# Editing a nanobody against a Cryptosporangium MmgE/PrpD family protein

Target, possibly one domain of the full protein: MTPSSPYGPASFAEVYPDVVAAGSLATALGRAAADAGLDLGEIQAADPMVVLEWAEVRSVTPEGRPLWVRTTPFERVFGIDGRSHDGQRLRGGTSDLTEVARAAAAWRSGATFEEIRRAAAFLLP

Starting binder, a 114-residue nanobody: QVQLQESGGGLVQAGGSLRLSCAASGSTISDDDVGWYRQAPGKQREFVAISELGKIDYAGSVKGRFTISRDNAKNTVYLQMNSLEPEDTAVYYCNVLTPEGPYWGQGTQVTVSA

Here is the predicted structure of the unmutated complex.
Amino acid sequence: MTPSSPYGPASFAEVYPDVVAAGSLATALGRAAADAGLDLGEIQAADPMVVLEWAEVRSVTPEGRPLWVRTTPFERVFGIDGRSHDGQRLRGGTSDLTEVARAAAAWRSGATFEEIRRAAAFLLP
Amino acid sequence: QVQLQESGGGLVQAGGSLRLSCAASGSTISDDDVGWYRQAPGKQREFVAISELGKIDYAGSVKGRFTISRDNAKNTVYLQMNSLEPEDTAVYYCNVLTPEGPYWGQGTQVTVSA
């Protein structure tokens, strides 16, 4: 049995070294997007208490609902949640921030749910 | 939009049990990812239990003692806490992730005496 901690036997820094090095999940995601040639617009650190665990990618739609990105505890998985412009829930998890950035970029472009899923196979059907 | 209300905390002797409830209002949370977190005085908030993306997992220190569950008819998430230890003393928070963002409860105090 592994000992208790906020993030299991490995520290947050061991599981998410890129997020720690960036100082926030929002900045880490922005760096991954830039490295891949993607523009995610403004990415907010939603709350000072959770800057390492939580980020939002702003919508280009009139309603302004963001795409939410979070670290998960205990192993390296970035979870996302939000809605496509055609109303379908976007939800999935991956260990690769570049895949998150690709999903977010397709979502920001106004792509339909099915188009986003083609760009981001980790998204649940 | 979603409001979360924790209850069920209190004082308990080591070895005892408590069940925490997190009742949601304003929207149905049956399809949302949910979790329980705790924060002891002077310490960072830590994950306790999570039901996320079809996966249930627990912090190592609580695995085998704590169980996360839901009652969708009551729009409520639970944390059953058995074999409580003084080190479990903390404010416990529920968290729900929706497409509109994360929501947190106000917290409920659990105090475990030796």
């Amino acid at each position: 049995m592994t000992p208790s901690s906020p993030y299991g036997p490995a520290s947050f820094a061991e599981v998410y070294p890129d997020v720690v090095a960036a100082g926030s999940l929002a900045t880490a995601l922005g760096r991954a997007a830039a490295d891949a040639g993607l523009d995610l617009g403004e990415i907010q650190a939603a709350d000072p208490m959770v800057v390492l665990e939580w980020a939002e990618v702003r919508s280009v739609t009139p309603e302004g609902r963001p795409l939410w990105v979070r670290t998960t505890p205990f192993e390296r998985v970035f979870g996302i949640d939000g809605r496509s412009h055609d109303g379908q829930r976007l939800r999935g998890g991956t260990s690769d921030l570049t895949e998150v950035a690709r999903a977010a970029a397709a979502w920001r472009s106004g792509a339909t749910f099915e188009e986003i899923r083609r760009a981001a196979a980790f998204l649940l059907p | 939009q979603v409001q979360l209300q924790e209850s069920g905390g209190g004082l308990v002797q080591a070895g005892g049990s408590l069940r925490l409830s997190c009742a949601a209002s304003g929207s149905t949370i049956s399809d949302d990812d949910v979790g329980w977190y705790r924060q002891a005085p002077g310490k960072q908030r830590e994950f306790v239990a999570i039901s996320e993306l079809g996966k249930i997992d627990y912090a190592g220190s609580v695995k085998g003692r704590f169980t996360i569950s839901r009652d969708n008819a009551k729009n409520t998430v639970y944390l059953q806490m058995n074999s409580l230890e003084p080190e479990d003393t903390a404010v416990y928070y529920c968290n729900v992730l929706t497409p509109e963002g994360p929501y947190w409860g106000q917290g409920t105090q659990v105090t475990v005496s030796a």

The site lay on the target's strands and adjoining loops. It offered aromatic surface at Trp54, Trp68 and Phe74, positive charge at Arg65, Arg70, Arg83, Arg89 and Arg91, and negative charge at Glu75 and Asp81.

All structures and binding changes here came from computer prediction, with nothing measured at the bench. Numbering is sequential along each chain and follows no antibody scheme. Every edit was made in the binder, and each round was compared with the incumbent, the best design up to then.

## Round 1: glycine 101 to arginine

Gly101, in CDR3, only grazed target Trp68. I'd call arginine here a heavy loser for predicted binding. No reliable pose emerged, so the starting design stayed. The loop may have needed glycine's small size or backbone freedom.

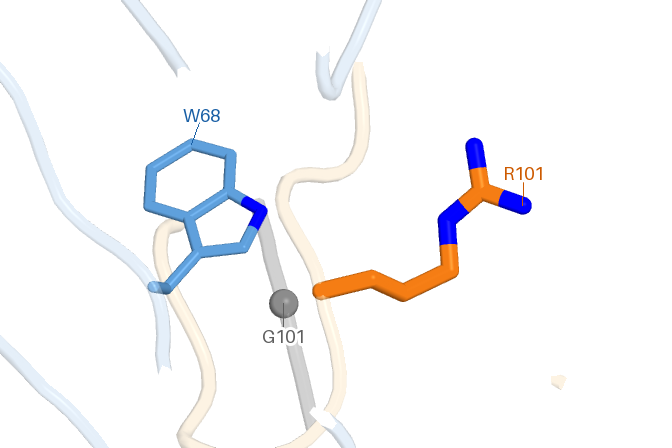
Glycine 101 to arginine near target Trp68, with the old side chain gray, the new one orange and target residues blue. Only one of the repeated predictions is pictured each time, with dashes for its possible hydrogen bonds; some don't hold up in repeat predictions, and the text doesn't count them.

## Round 2: alanine 59 to aspartate, proline 99 to leucine

Ala59 in CDR2 brushed target Ser5, and Pro99 in CDR3 rested on target Gly82, Arg83 and Arg89. The pair left the modelled hold much looser and was dropped. Without a trustworthy pose, neither edit could be singled out.

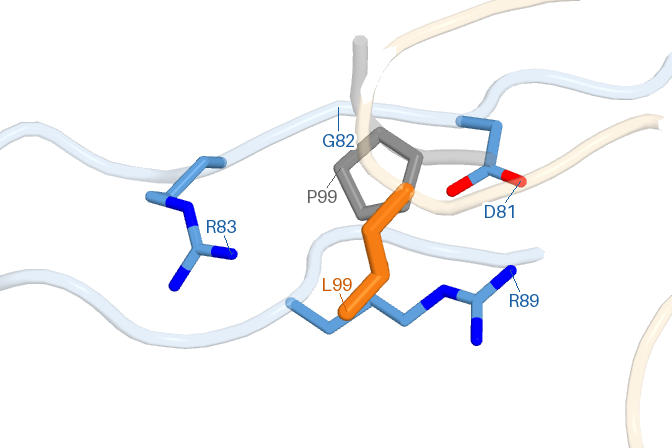
Proline 99 to leucine beside target Asp81, Gly82, Arg83 and Arg89.

## Round 3: lysine 55 to glycine, glycine 101 to glutamate

Lys55 in CDR2 formed a salt bridge with target Glu75, while Gly101 skimmed target Trp68. These edits sharply weakened predicted binding and were discarded. The pose was again uncertain. Both charges had now fared badly at 101, suggesting a problem of space or loop shape, though removing the lysine may have contributed.

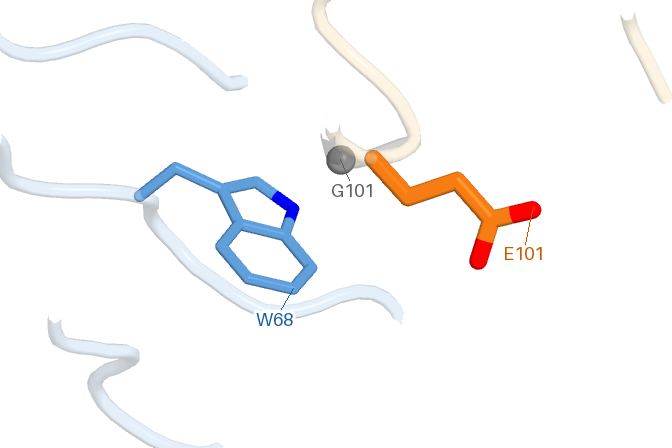
Glycine 101 to glutamate near target Trp68, with the designs superposed.

## Round 4: glutamate 100 to methionine

Glu100 in CDR3 lay against target Arg65. In silico, methionine lowered affinity, and the incumbent stood. No dependable pose was found, but losing a negative charge beside an arginine was a plausible cost.

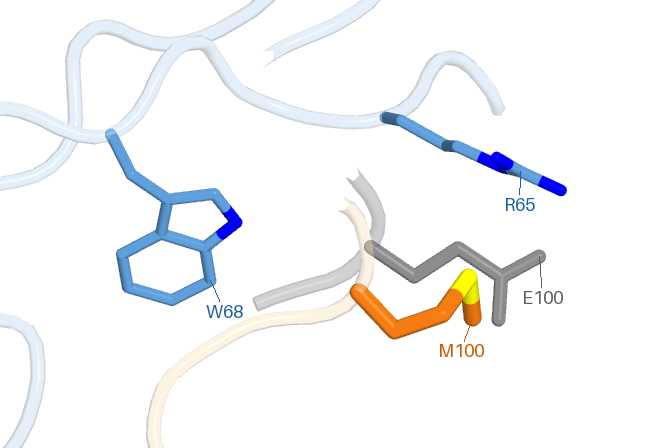
Glutamate 100 to methionine near target Arg65 and Trp68.

## Round 5: glutamate 52 to phenylalanine

Glu52 in CDR2 touched target Thr72. I'd call phenylalanine a winner for predicted binding, and it entered the incumbent.

The ring reached target Arg70, Thr72, Val77 and Gly79, and binder Pro99 gained a backbone hydrogen bond to target Trp68. Glycine leaves room on a strand's surface, and a flat hydrophobic ring probably covered this patch better than a carboxylate, which is costly to take out of water.

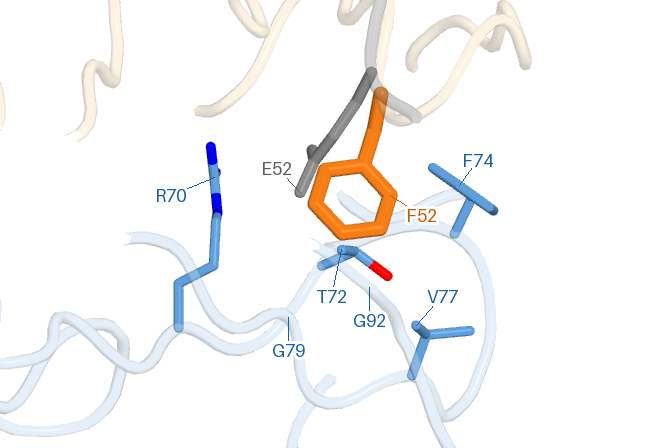
Glutamate 52 to phenylalanine among target Arg70, Thr72, Phe74, Val77 and Gly79.

## Round 6: aspartate 57 to lysine, leucine 97 to threonine, glutamate 100 to aspartate

Asp57 in CDR2 leaned on target Phe74, and Leu97 in CDR3 on target Trp68, Arg70 and Asp81. Glu100 lay along target Arg65 and paired with target Arg83. Together the edits tightened the computed hold, and all three were carried forward.

Lys57 stayed on target Phe74, Thr97 touched only target Trp54, and Asp100 formed a salt bridge with target Arg65. Binder Phe52 lost target Arg70, and the backbone bond from Pro99 disappeared. The shorter acid may have suited target Arg65, but the contacts did not clearly explain the gain.

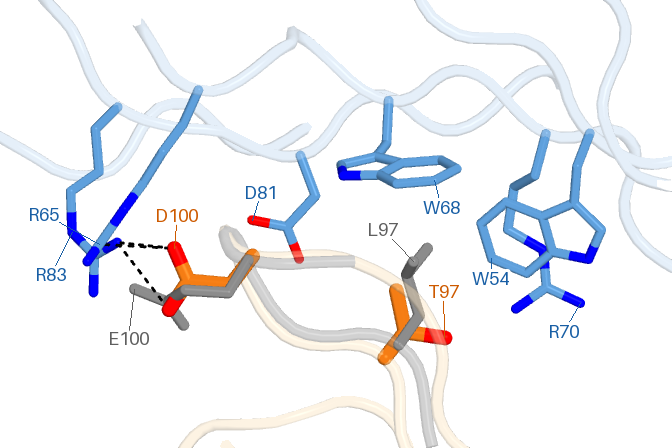
Leucine 97 to threonine and glutamate 100 to aspartate near target Trp54, Arg65, Trp68, Arg70 and Arg83.

## Round 7: phenylalanine 52 to leucine, alanine 59 to methionine, proline 99 to aspartate

Phe52 covered target Thr72, Phe74, Val77 and Gly79. Ala59 had no lasting contact, and Pro99 sat on target Gly82, Arg83 and Arg89. The combination weakened predicted binding and was set aside.

Met59 reached target Phe74 and Asp99 bridged to target Arg65 and Arg83, but Leu52 kept only target Thr72. The lost ring packing may have outweighed the new salt bridges.

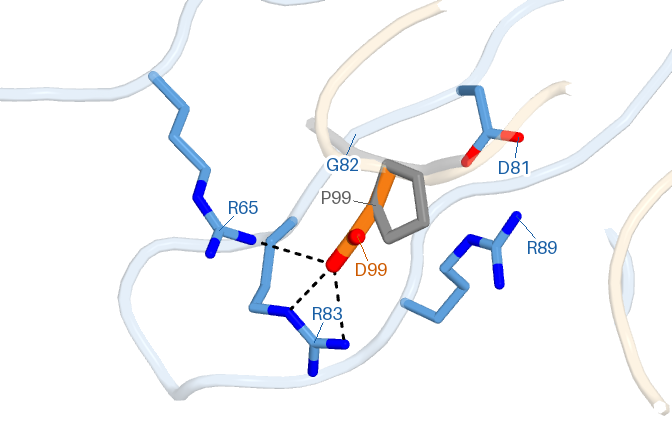
Proline 99 to aspartate among target Arg65, Gly82, Arg83 and Arg89.

## Round 8: aspartate 32 to phenylalanine, aspartate 33 to glutamine, aspartate 100 to methionine

Asp32 and Asp33, in CDR1, paired with target Arg89 and Arg91 respectively, with Asp33 also near the like-charged target Asp81. Asp100 paired with target Arg65. In silico, affinity fell steeply, and the incumbent remained.

The binder adopted a different pose, with Phe32 on target Trp54 and Trp68, Gln33 on target Pro73, and Met100 grazing target Asp47. The three salt bridges had probably helped set its orientation.

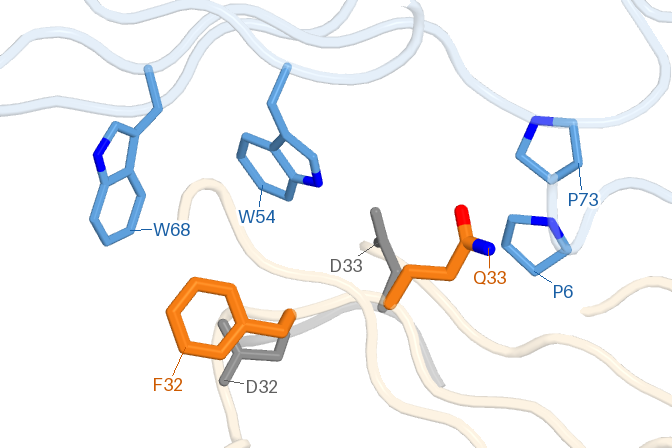
Aspartate 32 to phenylalanine and aspartate 33 to glutamine near target Trp54, Trp68 and Pro73, with the designs superposed.

## Round 9: threonine 97 to tryptophan, proline 99 to glutamate

Thr97 touched target Trp54, and Pro99 lay over target Gly82, Arg83 and Arg89. I'd call this pair a winner for modelled binding, and both edits joined the incumbent.

Trp97 spanned target Trp54, Trp68 and Arg70, while Glu99 kept proline's contacts and added a salt bridge to target Arg83. The pose shifted: target Arg70 lost a hydrogen bond with binder Tyr37 but gained a salt bridge with Asp33 and packing with Phe52. A broad indole suits aromatic and arginine surfaces, although this round could not divide the credit.

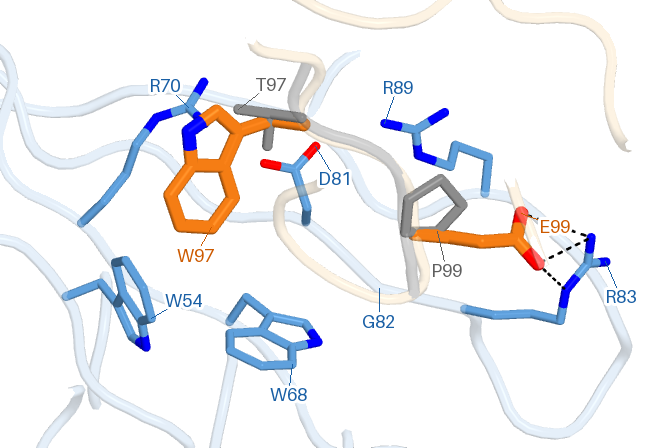
Threonine 97 to tryptophan and proline 99 to glutamate near target Trp54, Trp68, Arg70, Arg83 and Arg89.

## Round 10: aspartate 31 to asparagine, lysine 55 to glutamate, glutamate 99 to proline

Asp31 in CDR1 made a backbone hydrogen bond to target Arg91, Lys55 no longer had a stable partner, and Glu99 bridged to target Arg83. The edits left the predicted hold about as it was and were not adopted.

Asn31 made backbone bonds to target Arg89 and Arg91, Glu55 stayed free, and Pro99 packed without the bridge. Binder Arg45 picked up target Glu53. Unless these gains masked a loss, the charge at 99 mattered little, pointing to Trp97 as the likelier source of the previous improvement.

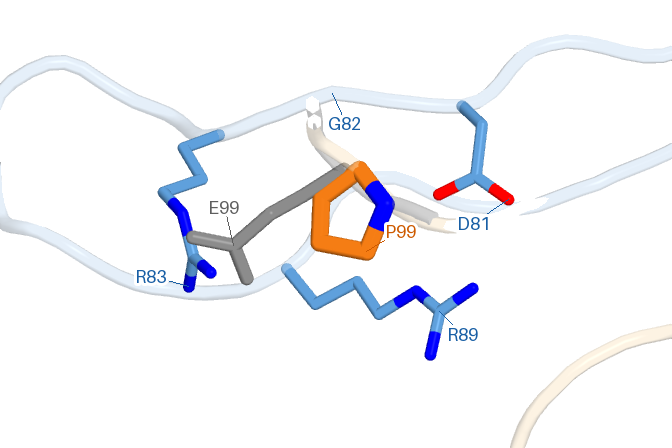
Glutamate 99 to proline beside target Gly82, Arg83 and Arg89.

## Round 11: aspartate 31 to asparagine, tryptophan 97 to phenylalanine, glutamate 99 to proline

Asp31 bonded through its backbone to target Arg91, Trp97 covered target Trp54, Trp68 and Arg70, and Glu99 paired with target Arg83. This set weakened computed binding and was dropped.

Asn31 and Pro99 behaved as in round 10, making Phe97 the main suspect. It retained tryptophan's partners and added target Asp81, but binder Ile50 and Phe52 lost target Phe74. The smaller ring may have seated the binder less well.

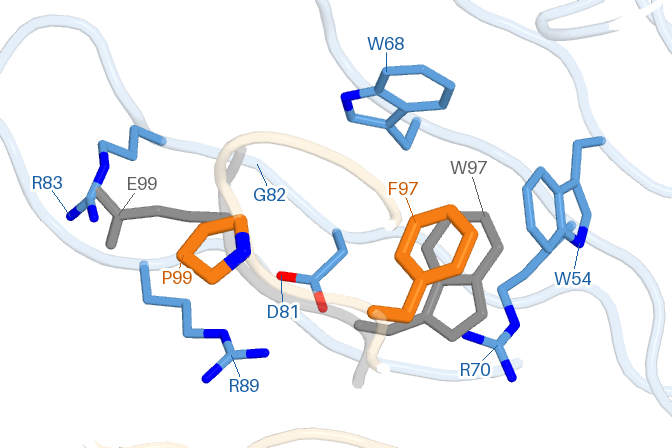
Tryptophan 97 to phenylalanine and glutamate 99 to proline near target Trp54, Trp68, Arg70, Asp81 and Arg83.

## Round 12: lysine 57 to aspartate, tryptophan 97 to aspartate

Lys57 lay on target Phe74 and now bridged to target Glu75, while Trp97 rested on target Trp54, Trp68 and Arg70. In silico, the two aspartates reduced affinity, so neither was kept.

Asp57 retained the packing but lost the bridge. Asp97 left target Trp68 and paired with target Arg70, which lost its bridge to binder Asp33. Exchanging one ion pair for another probably did little to repay the missing indole.

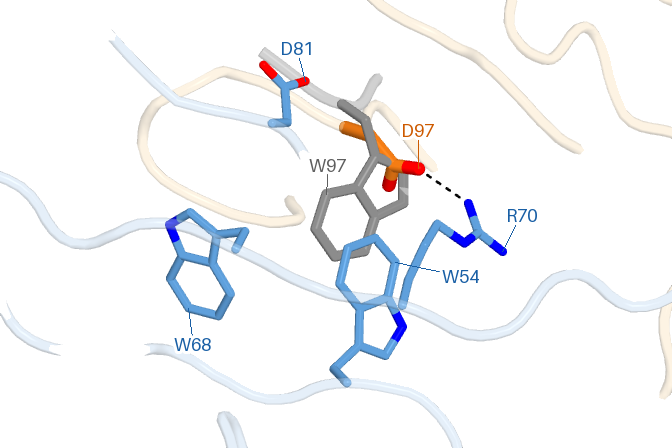
Tryptophan 97 to aspartate among target Trp54, Trp68, Arg70 and Asp81.

## Round 13: leucine 53 to threonine, tryptophan 97 to tyrosine

Leu53 in CDR2 lay against target Arg91 and Gly92, and Trp97 against target Trp54, Trp68 and Arg70. I'd call the pair a major loser for predicted binding, and the incumbent stayed.

In a shifted pose, Thr53 kept only target Gly92 and Tyr97 only target Arg70. Binder Ile50 also left target Pro73, and Phe52 left target Phe74. Thinner packing in both loops was the likely cause.

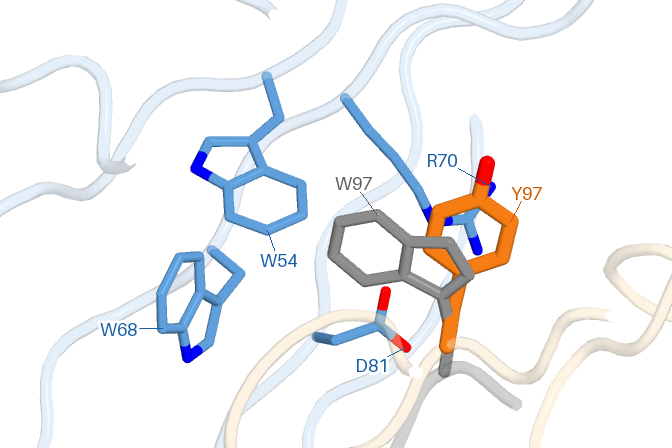
Tryptophan 97 to tyrosine near target Trp54, Trp68 and Arg70.

## Round 14: phenylalanine 52 to leucine

Phe52 contacted target Arg70, Thr72, Phe74, Val77 and Gly79. Leucine alone left the modelled hold looser and was discarded.

As in round 7, Leu52 reached only target Thr72, and here binder Ile50 also lost target Phe74. Hydrophobicity by itself seemed insufficient without the ring's breadth.

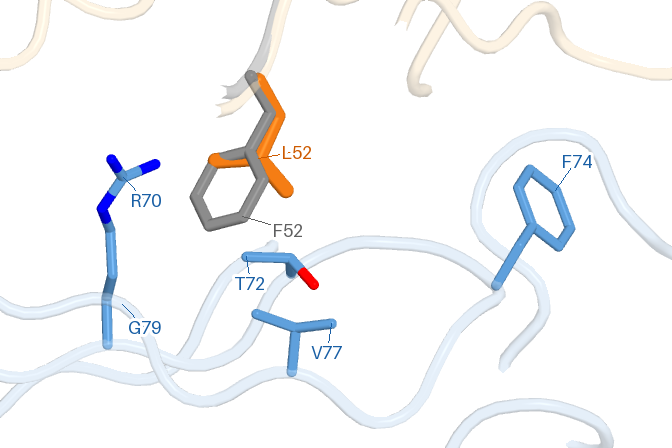
Phenylalanine 52 to leucine among target Arg70, Thr72, Phe74, Val77 and Gly79.

## Round 15: tryptophan 97 to leucine, glutamate 99 to valine, glycine 101 to leucine

Trp97 covered target Trp54, Trp68 and Arg70, Glu99 lay on target Gly82, Arg83 and Arg89, and Gly101 grazed target Trp68. These edits greatly weakened predicted binding and were not retained.

Leu97 and Leu101 had the same partners as their predecessors, but Val99 moved to target Arg65. The pose shifted, breaking the links from binder Asp31 to target Arg91 and from Asp33 to target Arg70. A reshaped CDR3 may have displaced CDR1.

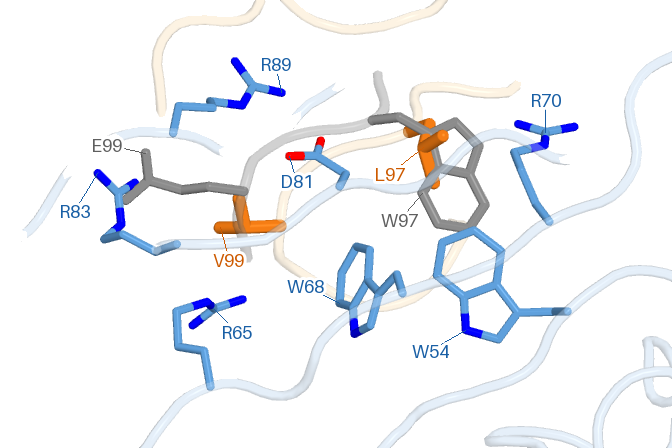
Tryptophan 97 to leucine and glutamate 99 to valine near target Trp54, Arg65, Trp68, Arg70 and Arg83.

## Round 16: aspartate 31 to leucine, aspartate 32 to glutamate, leucine 53 to glutamate

Asp31 bonded to target Arg91, Asp32 paired with target Arg89, and Leu53 rested on target Arg91 and Gly92. In silico, affinity dropped markedly, leaving the incumbent in place.

The pose moved, and Leu31 and Glu53 found no stable partners. Glu32 kept its bridge but approached target Asp81, a possible repulsion. New contacts from binder Arg45 apparently could not offset these changes and Phe52's loss of target Arg70 and Val77.

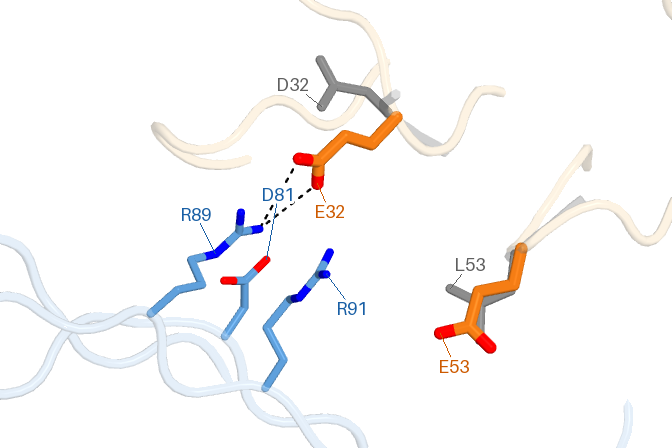
Aspartate 32 to glutamate and leucine 53 to glutamate near target Asp81, Arg89 and Arg91, with the designs superposed.

## Round 17: aspartate 31 to tyrosine, isoleucine 50 to tryptophan, glycine 101 to tyrosine

Asp31 bonded to target Arg91, Ile50 in CDR2 nestled against target Pro73 and Phe74, and Gly101 brushed target Trp68. I'd call the three aromatics a severe loser for predicted binding, and none was kept. No credible pose was available. Crowding was plausible, and replacing Gly101 had been costly even alone.

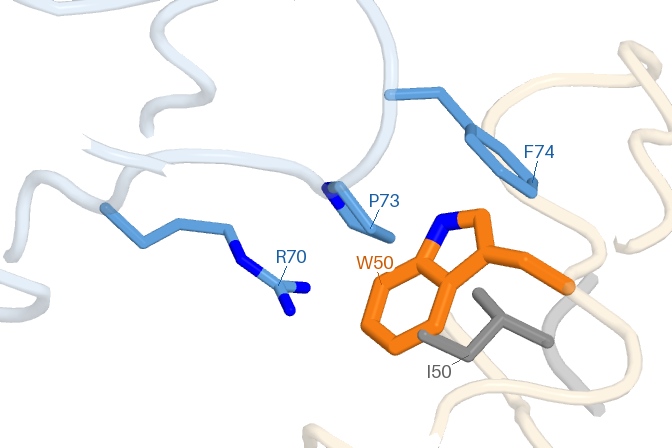
Isoleucine 50 to tryptophan beside target Arg70, Pro73 and Phe74.

## Round 18: aspartate 32 to alanine, leucine 53 to aspartate, aspartate 100 to glutamine

Asp32 and Asp100 paired with target Arg89 and Arg65 respectively, and Leu53 lay on target Arg91 and Gly92. The edits left the computed hold far looser and were dropped.

The pose shifted, Ala32 and Asp53 lost steady contact, and Gln100 merely skimmed target Arg65 and Trp68. As in round 16, an acid at 53 failed to pair with target Arg91, suggesting that this position worked through nonpolar packing.

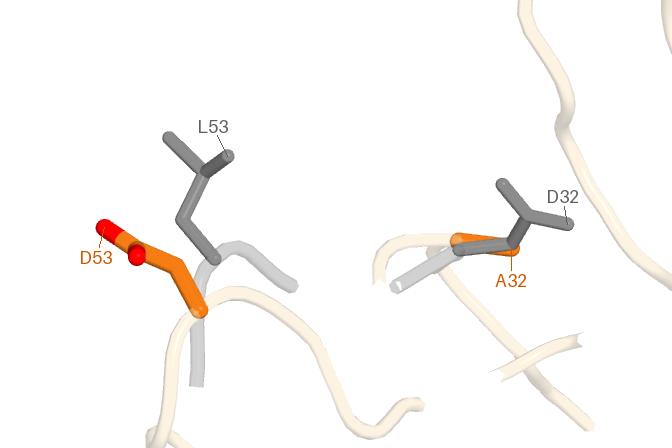
Leucine 53 to aspartate and aspartate 32 to alanine, with the designs superposed and no target residue near enough to draw.

## The final design

The best design came from round 9, with a confidently modelled interface and far stronger predicted binding than the start. Its net edits were glutamate 52 to phenylalanine, aspartate 57 to lysine, leucine 97 to tryptophan, proline 99 to glutamate and glutamate 100 to aspartate.

Final sequence: QVQLQESGGGLVQAGGSLRLSCAASGSTISDDDVGWYRQAPGKQREFVAISFLGKIKYAGSVKGRFTISRDNAKNTVYLQMNSLEPEDTAVYYCNVWTEDGPYWGQGTQVTVSA

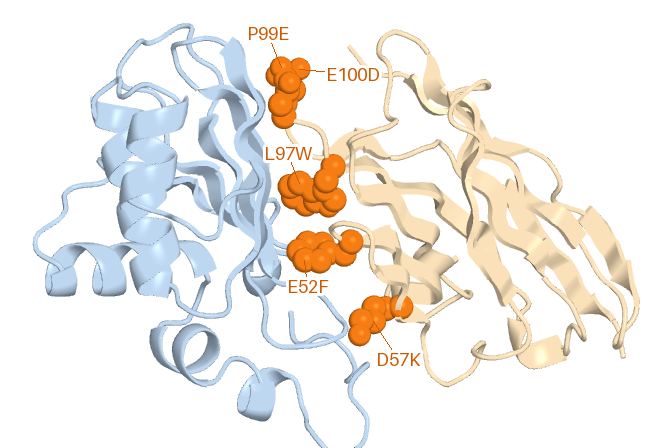
The final complex, with the target pale blue, the binder pale orange and side chains that differ from the start as orange spheres.

## What the target wants from a binder

The predictions favored two broad aromatic anchors. Phenylalanine at binder position 52 covered the patch around target Thr72, Val77 and Gly79, and had the support of single edits. Tryptophan at 97 spanned target Trp54, Trp68 and Arg70, though it was only tested alongside other edits. Binder Phe47 and Ile50 on target Pro73 and Phe74, Leu53 on target Arg91 and Gly92, and Pro102 on the two target tryptophans completed the packing.

Around these anchors, the predictions favored acids facing the target's arginines: binder Asp32 with Arg89, Asp33 with Arg70 and Arg91, and Asp100 with Arg65. Binder Lys57 complemented target Glu75. Position 99 appeared to accept glutamate or proline, and 31 aspartate or asparagine.

The predictions disfavored replacing Gly101, shrinking either anchor, making 53 polar, or removing the acids at 32, 33 and 100, although much of that evidence came from combined edits. In these models, new salt bridges did not rescue designs that had given up aromatic packing.